# Antibody Fv design against a SnoaL-like domain protein

Target, a SnoaL-like domain protein from Gammaproteobacteria: MTDQIDTADHILELERMTSRLLATGDVDKMMEYMAEDVKLLNPGMELLVGNHHEKEGLEAARDTEGLDMSFQPTGAEISSSGDMAFAYGEISMKLPDGSQQTEKYVTIWRKKHGKWQVVLQARNANE

Starting Fv, with heavy (HC) and light (LC) chains each numbered sequentially: VH: QVQLVQSGAEVKKPGASVKVSCKASGYTSTSGYINWVRQAPGQGLEWMGLIFPYDGETNYAQKLQGRVTMTTDTSTSTAYMELRSLRSDDTAVYYCARLGTGQNGTYWGQGTLVTVSS VL: DIQMTQSPSSLSASVGDRVTITCKASQNIGSLLGWYQQKPGKAPKRLIYSASRLHSGVPSRFSGSGSGTEFTLTISNLQPEDFATYYCQQYSLSTSTFGQGTKLEIK

All structures and effects on binding described here are computer predictions, not measurements.

Round 1. HC S31Y (CDR-H1) and HC D55W (CDR-H2) are expected to reduce affinity sharply relative to the starting baseline. HC Ser31 only grazes target Ala23 and Ser70, while HC Asp55 forms a salt bridge with target Arg20. Tryptophan cannot supply that charge, a plausible cost, but the variant has no reliable pose to confirm it.

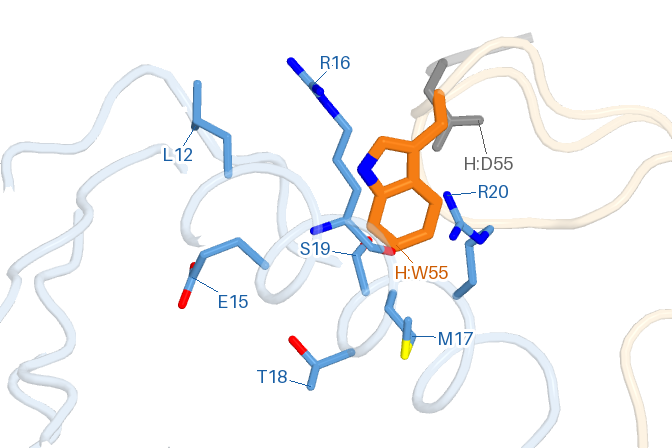
HC D55W near target Arg16 and Arg20, overlaid on the baseline pose, with the old side chain gray, the new one orange and target residues blue. Throughout, dashed lines are the polar contacts of just the one model drawn; only those that persist from model to model count as bonds in the text.

Round 2. With HC R98S (CDR-H3), LC R53F (CDR-L2) and LC Y91F (CDR-L3), the design is far less likely to bind, by the model. HC Arg98 and LC Tyr91 make only marginal contact. LC Arg53 sits near the like-charged target Arg62 but pairs with target Asp63. Phenylalanine would remove both repulsion and salt bridge, though the uncertain pose leaves the cause open.

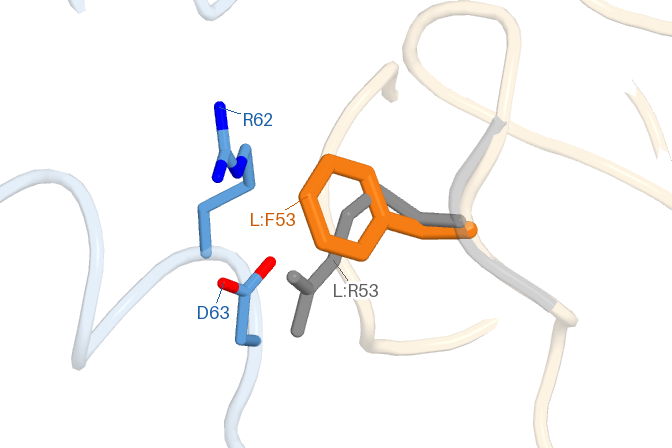
LC R53F overlaid on the baseline pose, beside target Arg62 and Asp63.

Round 3. HC Y27L (CDR-H1), HC Y107V (CDR-H3) and LC Y91N are expected to give a weaker binder. HC Tyr27 hydrogen-bonds to target Asp68 and rests against target Lys94; leucine, lacking the hydroxyl and ring, keeps neither contact. HC Asn104 also trades Asp68 for target backbone. The other mutated sites barely engage the target before or after, so losses around Asp68 may explain the decline.

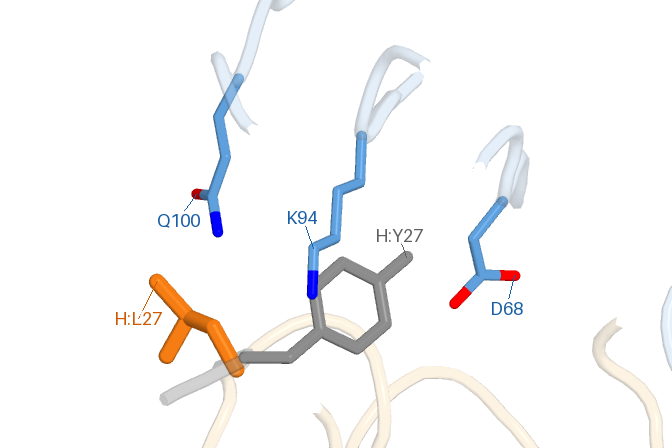
HC Y27L with target Asp68, Lys94 and Gln100.

Round 4. Combining HC Y27R, S31A and F52L (CDR-H2) is expected to reduce affinity greatly. In the baseline, HC Phe52 lies against target Arg20 and Ala23, a surface leucine may cover less well. Arginine at HC 27 could suit target Asp68 but repel Lys94. The model cannot place this variant reliably, so these remain conjectures.

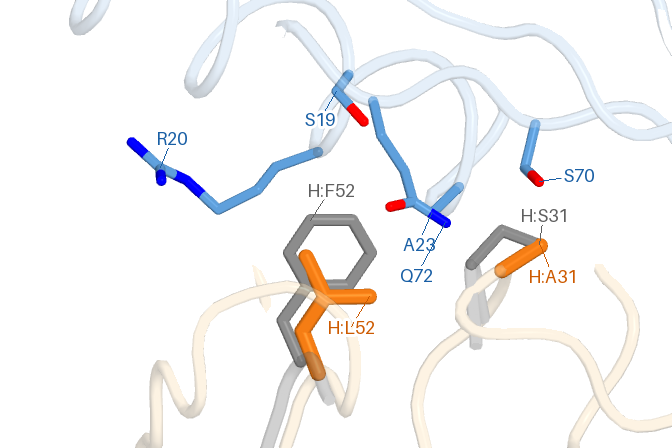
HC S31A and F52L near target Arg20, Ala23 and Ser70.

Round 5. HC Q103R (CDR-H3) with LC S56Y (CDR-L2) is expected to be a much weaker binder. HC Gln103 shares a backbone hydrogen bond with target Arg62 and contacts Asp63 and Glu65, while LC Ser56 hydrogen-bonds to that same glutamate. Larger side chains might crowd this stretch, but no dependable pose emerges.

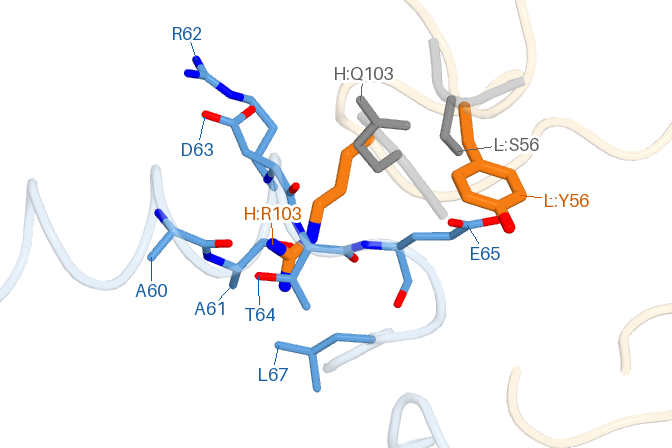
HC Q103R and LC S56Y overlaid on the baseline pose, near target Arg62, Asp63 and Glu65.

Round 6. HC L99T and G102L, both in CDR-H3, are expected to enhance affinity. HC Gly102 merely brushes target Arg62. In a shifted pose, leucine nestles against target Leu22, Ala61 and Arg62, and its backbone hydrogen-bonds with Leu22 and Ala23. HC 99 has no lasting target contact with either side chain, so new hydrophobic burial at HC 102 is the likelier cause. Both mutations enter the baseline.

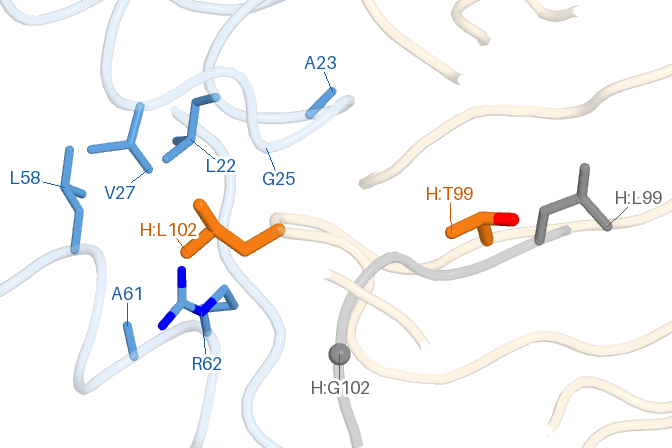
HC G102L and L99T near target Leu22, Ala61 and Arg62, with the previous binder overlaid on the new pose.

Round 7. The model rates HC F52Y, Y54D (CDR-H2) and T101L (CDR-H3) together as far less likely to bind. Tyrosine at HC 52 keeps target Arg20 but loses Ala23 and Thr24. Aspartate at HC 54 gains a salt bridge to Arg20 while giving up tyrosine's contacts with target Ser19 and Gln72. Leucine at HC 101 lacks threonine's hydroxyl and loses the hydrogen bond to the target Met69 backbone. Added charge pairing apparently cannot offset these losses.

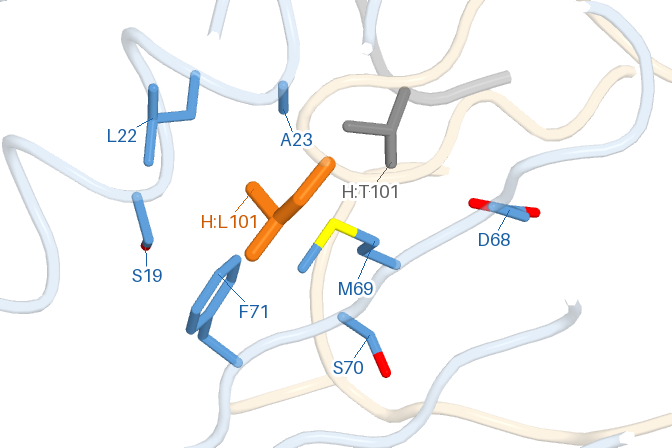
HC T101L with target Leu22, Ala23 and Met69.

Round 8. HC S31D, F52W and G100L (CDR-H3) are expected to reduce affinity substantially. HC Ser31 hydrogen-bonds to target Asp68 in the current baseline; aspartate bonds to target Ser70 and Ser92 but puts a negative charge beside Asp68. HC Leu100 also presses against that acid, where glycine left room. HC Trp52 retains phenylalanine's partners, so repulsion and crowding at Asp68 are plausible causes.

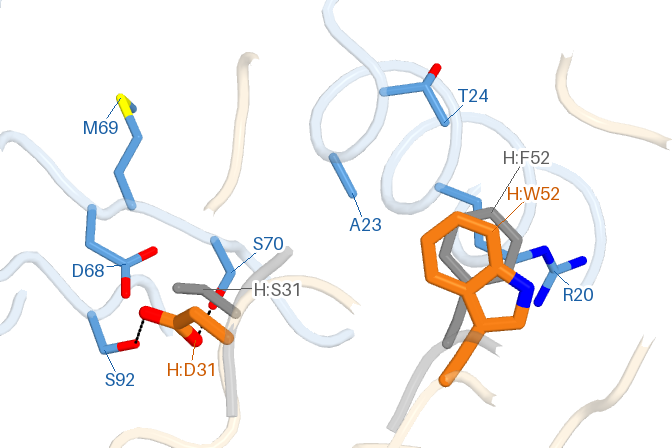
HC S31D and F52W with target Arg20, Thr24, Asp68 and Ser70.

Round 9. HC G105K (CDR-H3), LC H55Q (CDR-L2) and LC T95S (CDR-L3) are expected to make a stronger binder. None of the original residues contacts the target consistently. HC Lys105 now lies along target Glu65 and hydrogen-bonds to the backbone of Glu65 and Leu67, suiting an acidic stretch. LC Gln55 just reaches Glu65, and LC Ser95 stays clear. HC Leu102 adds target Gly25 and Leu58 but loses its Ala23 bond. The lysine probably contributes most, though it is not tested alone. All three mutations join the baseline.

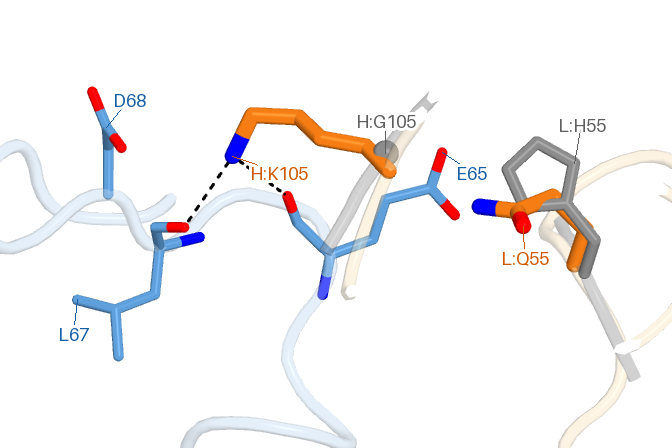
HC G105K and LC H55Q near target Glu65, Leu67 and Asp68.

Round 10. Pairing HC S29F (CDR-H1) with F52L is expected to reduce affinity steeply. HC Ser29 skims target Asp68, and phenylalanine finds no steady partner. Leucine at HC 52 holds target Arg20 but releases Ala23 and Thr24, and HC Lys105 loses its bonds to the target backbone. A new salt bridge between HC Arg98 and target Asp68 seems insufficient compensation.

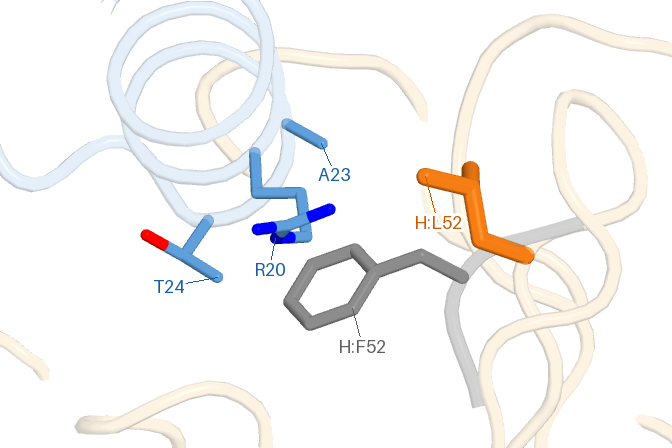
HC F52L with target Arg20, Ala23 and Thr24.

Round 11. HC F52I plus LC Q55V is far less likely to bind, according to the model. LC Gln55 has little contact to lose, whereas HC Phe52 spans target Arg20, Ala23 and Thr24. Branched isoleucine may fit this helical surface worse than a flat ring, although the variant's pose is unresolved.

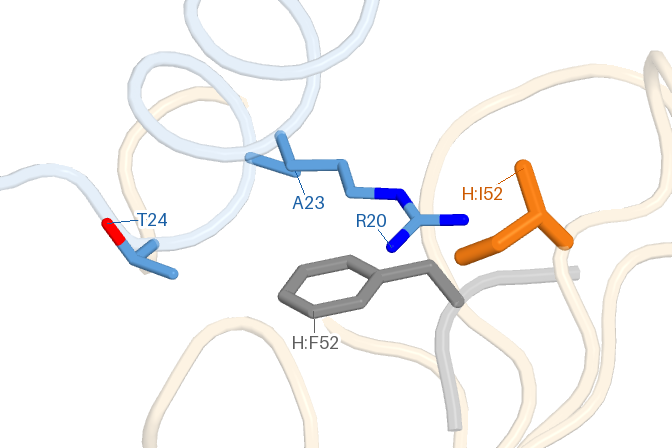
HC F52I beside target Arg20, Ala23 and Thr24.

Round 12. HC S29D, G100F and T101N are expected to yield a weaker binder. HC Asn101 preserves threonine's bond to the target Met69 backbone and adds contacts with Leu22 and Ala23. However, HC Asp29 brings like charge near target Asp68, and HC Phe100 leans on Gly66 and Asp68. HC Leu102 loses target Gly25 and Leu58, and HC Lys105 its Glu65 bond, suggesting that the added bulk unsettles the loop.

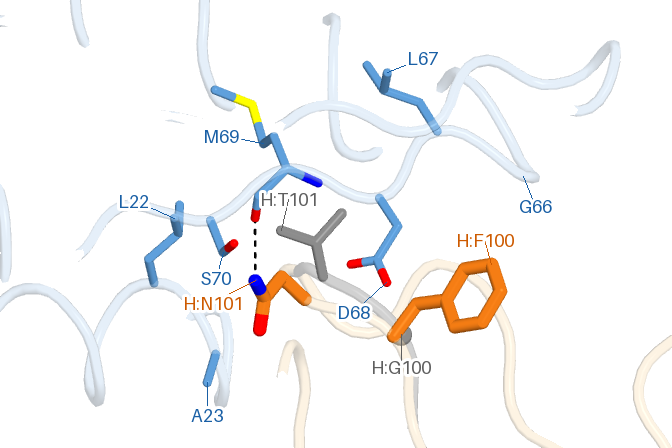
HC T101N and G100F near target Gly66, Asp68 and Met69.

Round 13. A large reduction in affinity is expected from HC Y54F, L102R and N104A (CDR-H3). HC Phe54 keeps target Gln72 and adds Arg16 and Pro73. Arginine at HC 102 loses leucine's contacts with target Gly25 and Leu58. Alanine at HC 104 cannot replace asparagine's hydrogen bonds to the target Thr64 and Leu67 backbone, and HC Lys105 loses its bonds too. The CDR-H3 changes therefore look the more costly.

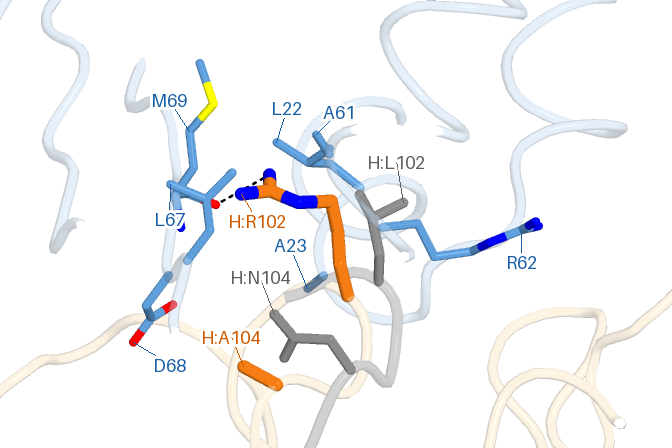
HC L102R and N104A with target Leu22, Ala61, Arg62 and Leu67.

Round 14. HC S29Y with L102R is expected to be a far weaker binder. HC Ser29 is peripheral, but HC Leu102 occupies a largely nonpolar site beside target Arg62, where a positive charge would probably fit poorly. This agrees with round 13, though the model settles on no trustworthy pose.

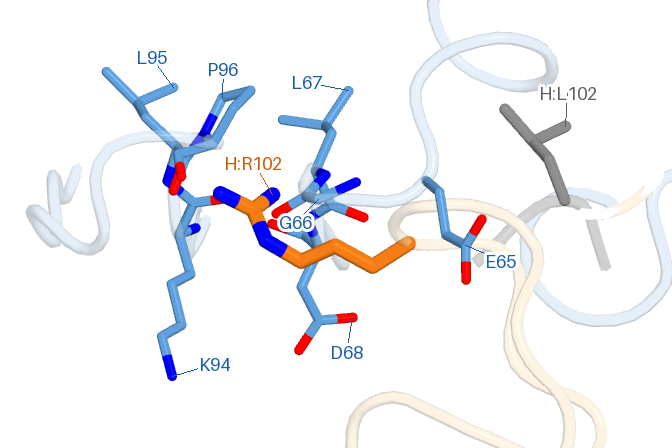
HC L102R overlaid on the baseline pose, with target Glu65, Leu67, Asp68 and Lys94 drawn.

The best design is the round 9 baseline, carrying HC L99T, G102L and G105K and LC H55Q and T95S. Its interface is confidently modelled, and it is expected to be a much stronger binder than the start.

Final sequence: VH: QVQLVQSGAEVKKPGASVKVSCKASGYTSTSGYINWVRQAPGQGLEWMGLIFPYDGETNYAQKLQGRVTMTTDTSTSTAYMELRSLRSDDTAVYYCARTGTLQNKTYWGQGTLVTVSS VL: DIQMTQSPSSLSASVGDRVTITCKASQNIGSLLGWYQQKPGKAPKRLIYSASRLQSGVPSRFSGSGSGTEFTLTISNLQPEDFATYYCQQYSLSSSTFGQGTKLEIK

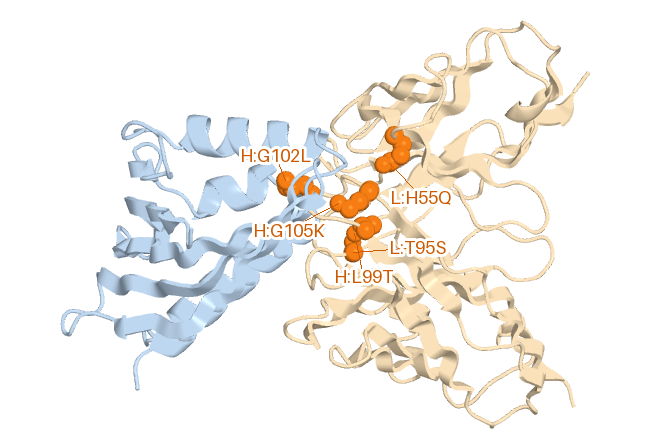
The final complex, with the target pale blue, the binder pale orange and side chains that differ from the start as orange spheres.

For this target, the predictions favor a CDR-H3 that combines hydrophobic packing with hydrogen bonds to the target backbone. Leucine at HC 102 fills the site around target Leu22, Leu58 and Ala61. Polar HC Thr101, Gln103, Asn104 and Lys105 bond to the backbone at target Met69, Thr24 and the Thr64 to Leu67 stretch. HC Phe52 and Tyr33 cover target Ala23 and Thr24, and small, neutral HC Ser31 bonds to Asp68. Complementary charges complete the interface: HC Asp55 with target Arg20, and LC Arg53 with target Asp63.

The predictions disfavor acids at HC 29 or 31 near target Asp68, bulk at HC 100, arginine at HC 102, replacing HC Phe52 and removing either salt bridge. Every round combines mutations, so these individual preferences are inferences.